# Designing an antibody Fv against an excisionase-family DNA-binding domain

The target is an excisionase-family DNA-binding domain from Mycobacteriaceae: MTVEANTLAAQIAALITAAQVATTPSPREPLVPTLFTVPEAAKHLRCAESTVWQLLRARELRSTRVGRRRFIPADAITEYLAGMSA

The starting binder is an antibody Fv: VH: EVQLLESGPELVRLGASVKVSCKASGYTFTDSEFYWVKQSHGKSLEWIGYIDVDSDKISYNQKFKGKATLTVDKSSSTAFMHLNSLTSEDSAVYYCARHDVFTEDDGESLYWGQGTSVTVSS VL: DIVMTQAAPSVPVTPGESVSISCRSSKSVDDDDGTAYLYWFLQRPGQSPQLLIYRASNRFSGVPDRFSGSGSGTAFTLRISKVEAEDVGVYYCMQQTEDPDTFGGGTKLDVK

Computed backbone of the complex, before any changes:
Amino acid sequence: MTVEANTLAAQIAALITAAQVATTPSPREPLVPTLFTVPEAAKHLRCAESTVWQLLRARELRSTRVGRRRFIPADAITEYLAGMSA
Amino acid sequence: EVQLLESGPELVRLGASVKVSCKASGYTFTDSEFYWVKQSHGKSLEWIGYIDVDSDKISYNQKFKGKATLTVDKSSSTAFMHLNSLTSEDSAVYYCARHDVFTEDDGESLYWGQGTSVTVSS
Amino acid sequence: DIVMTQAAPSVPVTPGESVSISCRSSKSVDDDDGTAYLYWFLQRPGQSPQLLIYRASNRFSGVPDRFSGSGSGTAFTLRISKVEAEDVGVYYCMQQTEDPDTFGGGTKLDVK
């Protein structure tokens, strides 16, 4: 199972691997989701940071806060990209 | 014009309850997080808690759990703080403050209401 | 709780002079990434608090550049260069690194 995901391709591969693991005999522990900052998410989505903030405000890209800081879970990026292919 | 307008001064009896309102205008209400702060006469400021309007997530200072209840009403764009079982130690000015949760910095959009004086009489 | 201490309850100053206001914490307010969630507020007479400095050294929008913050760990300073008469009020530090958020006792700037 590949858990290294700092690029969009690596994150998609990790999500596919996790789905394949879920269809096989039980893995032991759930992965801690990778959290991206807004600059990191902008780099992965290949857009401006201001575009990421617009997507977050529109609730088109999901985010979460840890303490005072806002992060984008890796699966939120995957969800967003999957919605674009419609 | 962006504003936070708190309800007017309250004179209440020992053991009673009070509900302080904080009406927001000029903001997208569902993009808001509201903080509540207590300032007792001649003393510093104490954080009470906050409420995120969109998620309904609430965080309380443990000192105020059971004393304060935070709610919002989206239809009136108003945040509320309810204080129960009032004692003389609850006499203070109570501030609400609002910031936009979709900004790089929590501080970039932080604005305060004018304060609500609560006086608990015996 | 992290105790925030402002040792000077009052500081007299003449307009045009510079002043520093100190704030110390009972434990480090630096987060694991080195960010200090340390804030400075001004409360002018009869007014609500207003934010001046966030995360130790960043000026809030519209705050004049004569205000600057510095420090890390347990020791922080607000510096006001070329004090103006409008700077009168009480200055509070606050930390948000560890729940609950806690405020210093305040330092009154007594502008002559």

The target site is strongly basic. It includes W53, L56 and R57 in helices, T64, R65, R69 and R70 in strands, and R59, S63 and R68 in loops. The Fv meets it with acidic side chains from both chains and with its heavy-chain CDR-H3 loop. Numbering runs sequentially along each chain and follows no antibody scheme.

Every structure and every verdict on binding here is a computed prediction, not a measurement. Each variant is built from the running best and compared with it.

## 1. Heavy-chain F102W

Heavy-chain F102, in CDR-H3, packs against target L56, R57, R59 and R70, and makes a backbone hydrogen bond to R57. This variant enlarges its ring to tryptophan.

The modelled interaction is about as strong as before, so the starting design remains the running best. Tryptophan touches the same four residues but loses the hydrogen bond, while heavy-chain T30 and D31 lose their links to target R59. Any benefit from the larger ring may be offset by these losses.

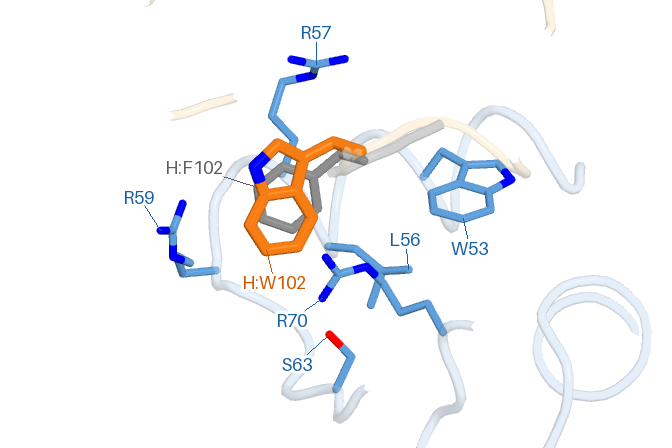
Heavy-chain F102W near target L56, R57, R59 and R70, with the old side chain gray, the new one orange and target residues blue. Throughout, dashed lines are the polar contacts of just the one model drawn; a bond that most other predictions lack is treated as absent in the text.

## 2. Heavy-chain V101A

Heavy-chain V101 makes a backbone hydrogen bond to target R70. Alanine shortens its side chain to a methyl group.

By the model, binding is about equally likely, and valine stays. The hydrogen bond survives, as expected for a contact that does not use the binder's side chain.

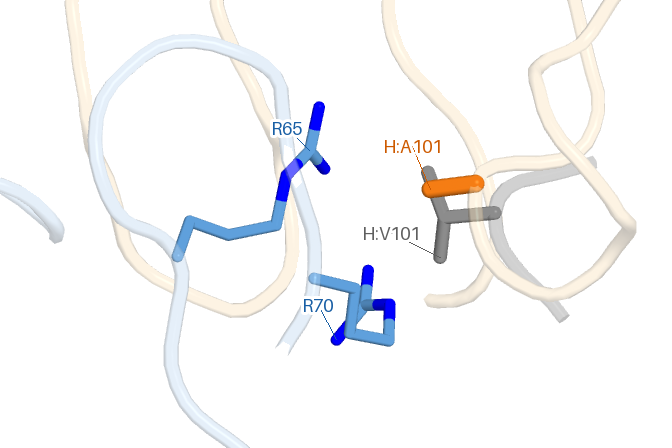
Heavy-chain V101A beside target R65 and R70.

## 3. Heavy-chain D31N and F102G, light-chain Q96L

Heavy-chain D31, in CDR-H1, forms salt bridges with target R57 and R59. Heavy-chain F102 lies against those arginines too, and light-chain Q96, in CDR-L3, rests on target R68.

This variant is less likely to bind, by the model, and is dropped. Its pose is too uncertain to describe. Losing a charge and a ring at the same pair of arginines could explain the decline, although the three substitutions cannot be separated.

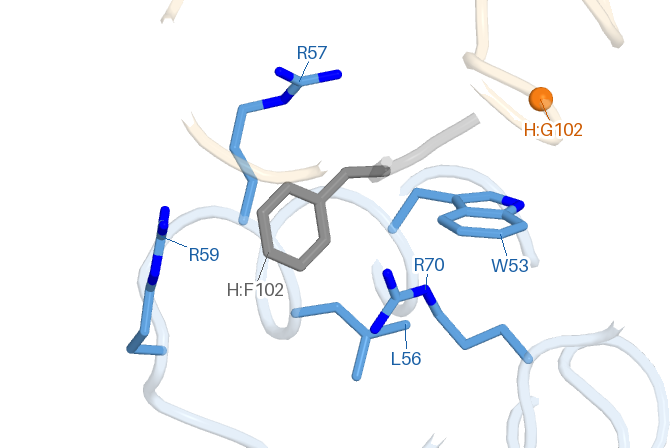
Heavy-chain F102G with target L56, R57, R59 and R70.

## 4. Heavy-chain F102L

Leucine alone now replaces the heavy-chain ring that sits among target L56, R57, R59 and R70.

The modelled interaction gets weaker, and phenylalanine stays. No reliable pose emerges. Since tryptophan is tolerated and leucine does worse, hydrophobicity alone seems insufficient: a flat aromatic face can stack against arginine and make cation–π interactions, which leucine cannot.

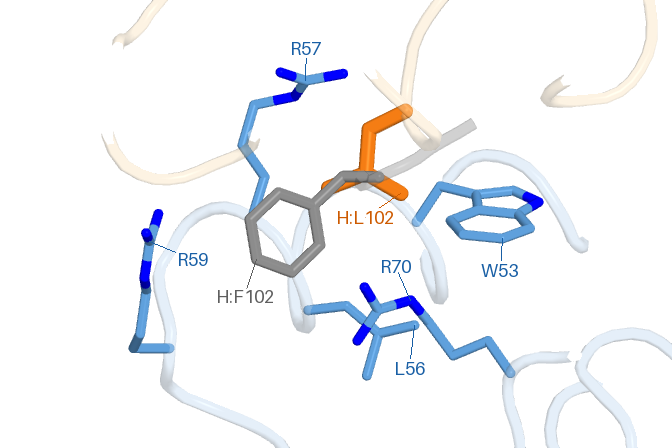
Heavy-chain F102L among target L56, R57, R59 and R70.

## 5. Heavy-chain D54G and D100E

Heavy-chain D54, in CDR-H2, pairs with target R59, and heavy-chain D100 pairs with target R57. One substitution removes a carboxylate, and the other extends one by a carbon.

The model rates binding as less likely, so neither is kept. With no dependable pose, the cause could be the missing salt bridge, a misplaced charge, or both.

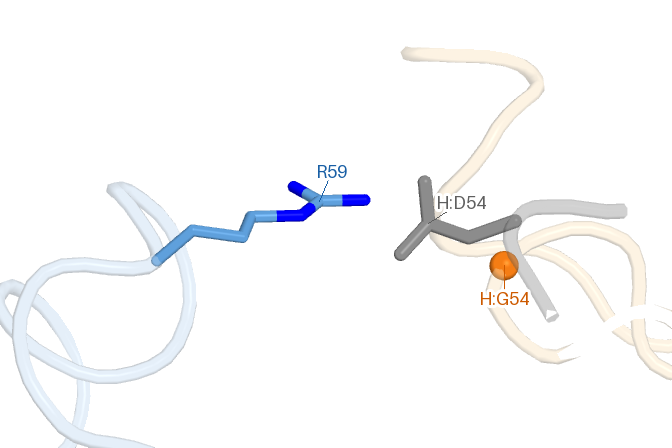
Heavy-chain D54G next to target R59.

## 6. Heavy-chain E104P

Heavy-chain E104, in CDR-H3, packs against target W53 and forms no salt bridge. Proline removes its charge and restricts the backbone.

The modelled interaction gets stronger, making this variant the running best. Proline still lies against W53. Its ring probably suits the indole face better than glutamate does, and it may also steady the loop.

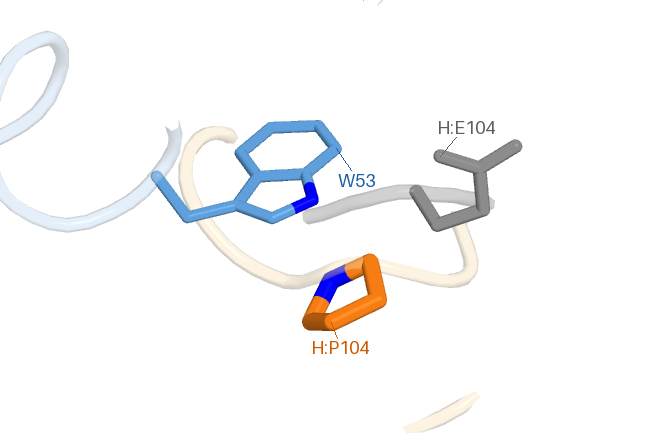
Heavy-chain E104P against target W53.

## 7. Heavy-chain E33L and P104T

Heavy-chain E33, in CDR-H1, forms a salt bridge with target R65, while heavy-chain P104 covers target W53.

With both replaced, the design is much less likely to bind, by the model, and is set aside. The Fv cannot be placed with confidence. Leucine cannot pair with arginine and threonine lacks proline's rigid ring, so either may contribute.

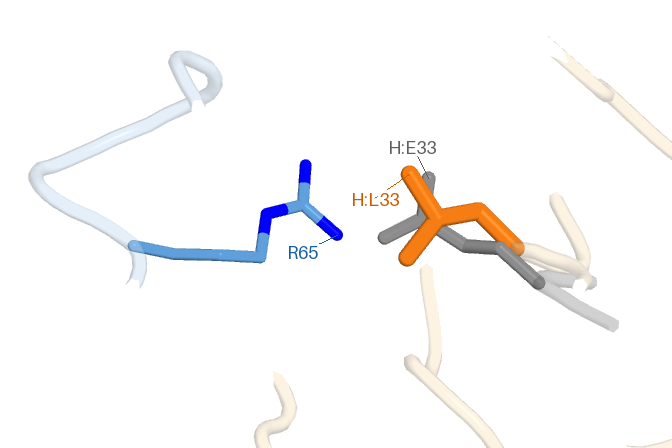
Heavy-chain E33L near target R65.

## 8. Heavy-chain F102A, T103V and P104W

Three consecutive CDR-H3 residues change. Heavy-chain F102 packs on target L56 and three arginines, heavy-chain T103 only grazes target W53 and R57, and heavy-chain P104 rests on W53.

The modelled interaction becomes far weaker, and the running best stands. No trustworthy pose results. Removing the ring at heavy-chain 102 is a plausible cause, given variant 4, but losing the proline may add to it.

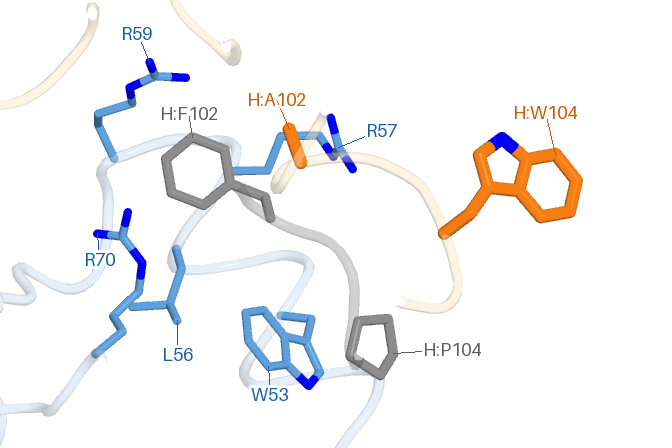
Heavy-chain F102A and P104W with target W53, L56, R57, R59 and R70.

## 9. Heavy-chain T30W, D31G and Y50R

Heavy-chain T30 makes a backbone hydrogen bond to target R59, and heavy-chain D31 bridges target R57 and R59. In CDR-H2, heavy-chain Y50 packs on target R68.

Predicted binding becomes much less likely, and all three are discarded. The pose is unresolved, but electrostatics suggests a reason: the variant removes an acid and adds an arginine opposite an already positive surface.

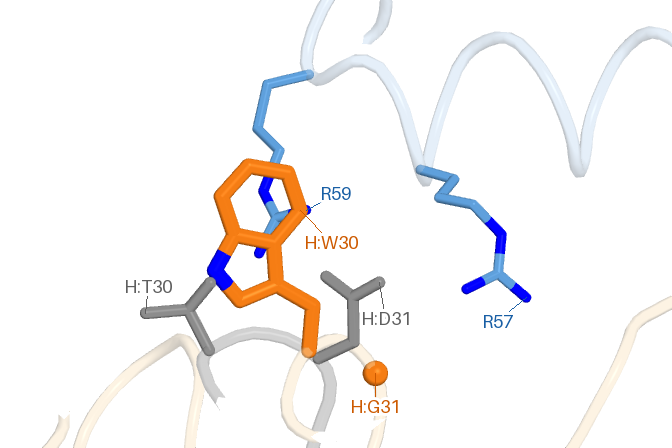
Heavy-chain T30W and D31G beside target R57 and R59.

## 10. Heavy-chain Y35R, D52T and D106S

In the running best, heavy-chain Y35 hydrogen-bonds to target R68 and heavy-chain D52 pairs with target R65. Heavy-chain D106 has no stable partner in this model.

The result is a far weaker modelled interaction, so nothing carries forward. New contacts cannot be assigned reliably. Removing two acids and putting a positive charge near R68 probably works against the site's charge.

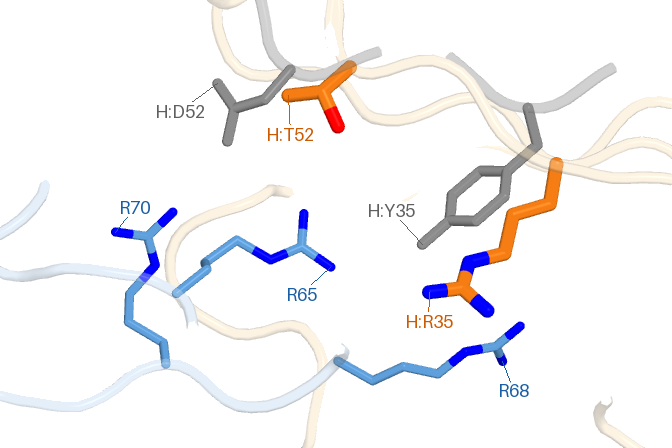
Heavy-chain Y35R and D52T near target R65, R68 and R70.

## 11. Heavy-chain H99T and F102Y

Heavy-chain H99, in CDR-H3, makes no consistent target contact. Heavy-chain F102, packed against target L56, R57, R59 and R70, receives a hydroxyl group.

This pair is more likely to bind, by the model, and becomes the running best. Tyrosine keeps all four packing partners and the backbone bond to R57, while T99 has no steady partner either. Heavy-chain V101 now packs on target R65, and light-chain Y37 loses its packing on target R69. Tyrosine preserves the aromatic face, but the gain could equally come from threonine reshaping the loop.

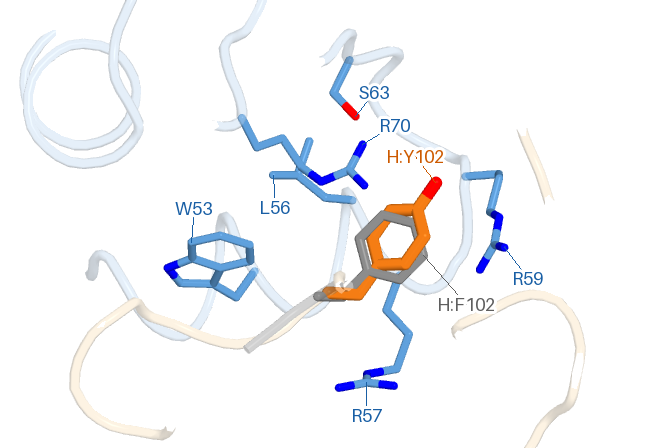
Heavy-chain F102Y among target L56, R57, R59 and R70.

## 12. Light-chain T97Y

Light-chain T97, in CDR-L3, has no lasting contact with the target. Tyrosine puts a large ring in its place.

The modelled interaction is essentially unchanged, and threonine is retained. The new ring finds no steady partner, which probably explains the result. Heavy-chain Y35 gains packing on target R68 without an evident benefit.

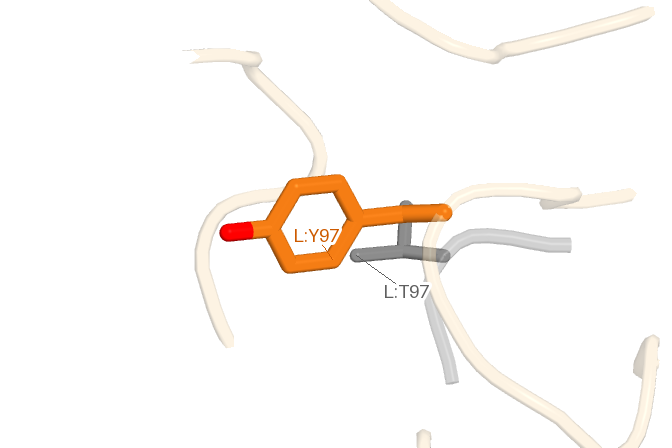
Light-chain T97Y, with no target residue close enough to be drawn.

## 13. Heavy-chain D52N and light-chain D99I

Heavy-chain D52 forms a salt bridge with target R65, and light-chain D99, in CDR-L3, forms one with target R68. Both become neutral.

By the model, binding is far less likely, and both aspartates stay. No convincing pose is found. Asparagine nearly preserves aspartate's shape, so lost charge is the likely problem at heavy-chain 52, though the light-chain substitution could account for the drop.

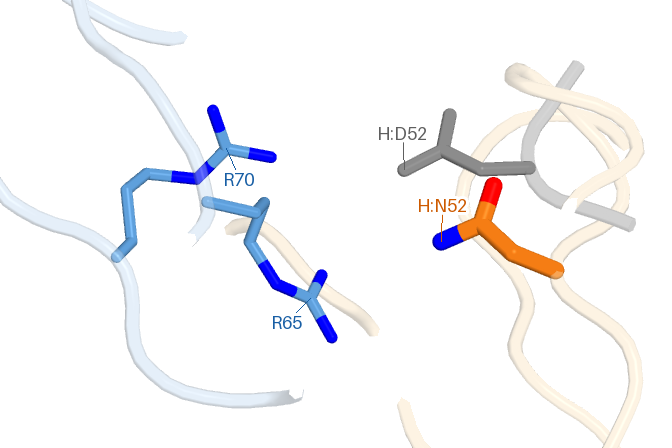
Heavy-chain D52N beside target R65 and R70.

## 14. Heavy-chain Y102L and P104D, light-chain D101T

Heavy-chain Y102 sits among target L56, R57, R59 and R70, heavy-chain P104 lies on target W53, and light-chain D101 pairs with target R68.

The modelled interaction weakens sharply, and the variant is rejected. Its pose is uncertain. Both heavy-chain substitutions move toward chemistry that fared worse earlier, leucine at 102 and an acid at 104, and a salt bridge is removed as well.

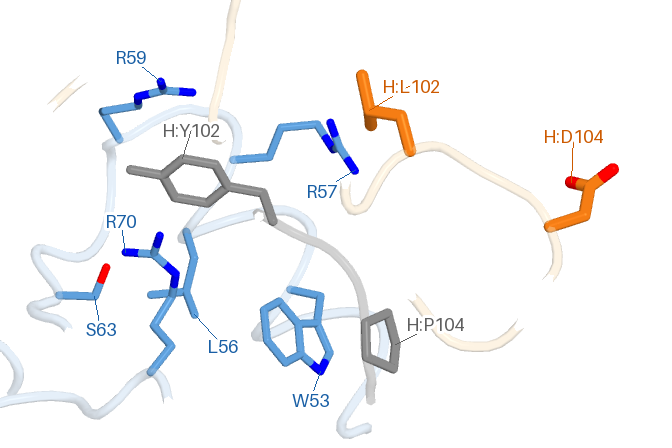
Heavy-chain Y102L and P104D with target W53, L56, R57, R59 and R70.

## 15. Heavy-chain T30Y and V101F

Heavy-chain T30 and V101 make backbone hydrogen bonds to target R59 and R70, respectively, and V101 also packs on target R65. Both become aromatic.

The model makes this variant much less likely to bind, leaving the running best in place. No pose is dependable. Alanine is tolerated at heavy-chain 101 in variant 2, so excess bulk at one or both positions is a reasonable guess.

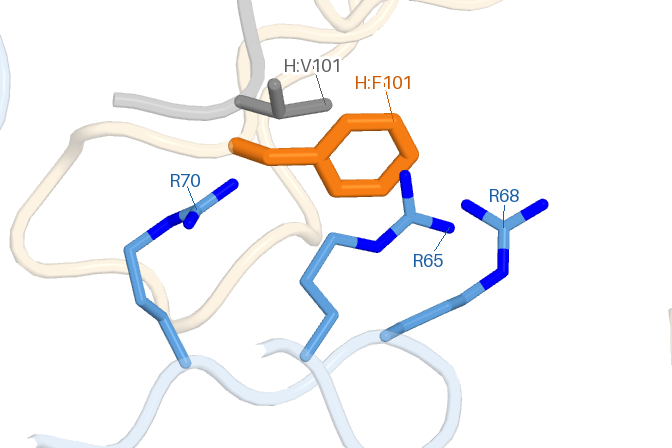
Heavy-chain V101F near target R65, R68 and R70.

## 16. Heavy-chain D31Y and Y50W, light-chain Y37F

Heavy-chain D31 bridges target R57 and R59, and heavy-chain Y50 packs on target R68. Light-chain Y37, in CDR-L1, just brushes target R69.

The modelled interaction gets much weaker, and none of these is kept. Each new ring finds a target arginine: Y31 packs on R57 and hydrogen-bonds to its backbone, W50 packs on R68, and F37 on R69. However, both D31 salt bridges vanish, heavy-chain T30 and Y102 lose their hold on target R59, and light-chain R55 comes close to the like-charged target R69. The packing apparently cannot repay these costs.

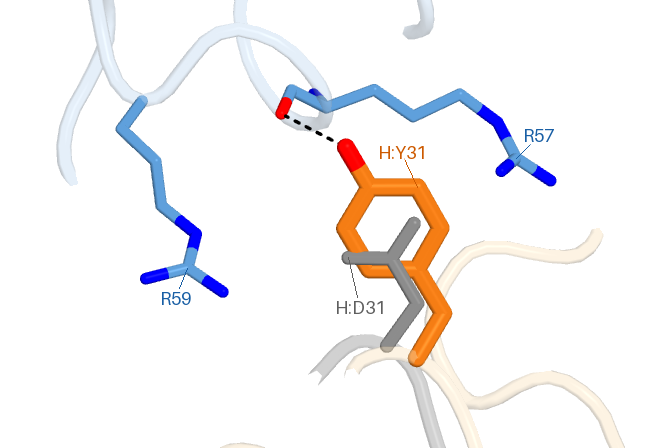
Heavy-chain D31Y beside target R57 and R59.

## 17. Heavy-chain S55E and G107I, light-chain E98G

Heavy-chain S55 is in CDR-H2, heavy-chain G107 in CDR-H3 and light-chain E98 in CDR-L3. None touches the target consistently.

The variant is more likely to bind, by the model, and takes over as the running best. Heavy-chain E55 forms a salt bridge with target R70, packs on and hydrogen-bonds to target T64, and bonds to the backbone of target R65. Heavy-chain K57 also gains a hydrogen bond to that backbone. I107 and G98 make no steady contacts, so the glutamate is the most plausible contributor, though it is not tested alone.

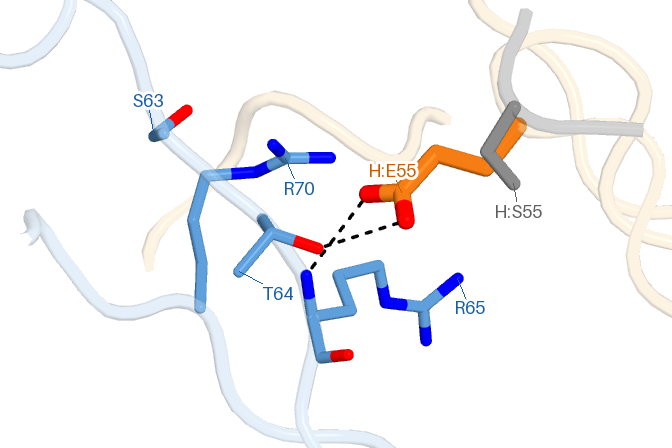
Heavy-chain S55E with target S63, T64, R65 and R70.

## What the target wants from a binder

Variant 17 is the overall best, carrying heavy-chain S55E, H99T, F102Y, E104P and G107I, plus light-chain E98G: VH: EVQLLESGPELVRLGASVKVSCKASGYTFTDSEFYWVKQSHGKSLEWIGYIDVDEDKISYNQKFKGKATLTVDKSSSTAFMHLNSLTSEDSAVYYCARTDVYTPDDIESLYWGQGTSVTVSS VL: DIVMTQAAPSVPVTPGESVSISCRSSKSVDDDDGTAYLYWFLQRPGQSPQLLIYRASNRFSGVPDRFSGSGSGTAFTLRISKVEAEDVGVYYCMQQTGDPDTFGGGTKLDVK

By the model, it is far more likely to bind than the starting design, although its predicted interface is only moderately confident.

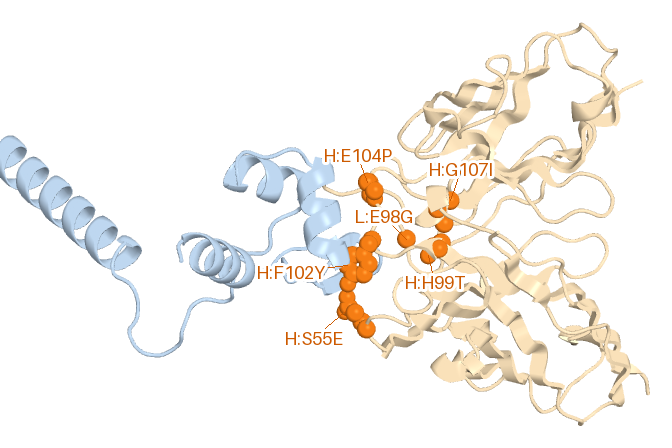
The final complex, with the target pale blue, the binder pale orange and side chains that differ from the start as orange spheres.

The predictions favor acids placed directly opposite the target's arginines. Heavy-chain D31, D54 and D100 cover target R57 and R59; heavy-chain E33, D52 and D106 meet target R65; and heavy-chain E55 reaches target R70. Light-chain D31 and D33 pair with target R69, and light-chain D101 with target R68, against which heavy-chain Y50 and light-chain Q96 also pack.

Two heavy-chain positions favor rings: an aromatic at 102, among target L56, R57, R59 and R70, and proline at 104, against target W53. Heavy-chain 30 and 101 contribute backbone hydrogen bonds and seem best kept modest in size.

The predictions argue against a nonaromatic residue at heavy-chain 102, neutralizing salt-bridging acids, and adding positive charge near target R68. Only the first is supported by a single substitution; the others are inferred from combined changes.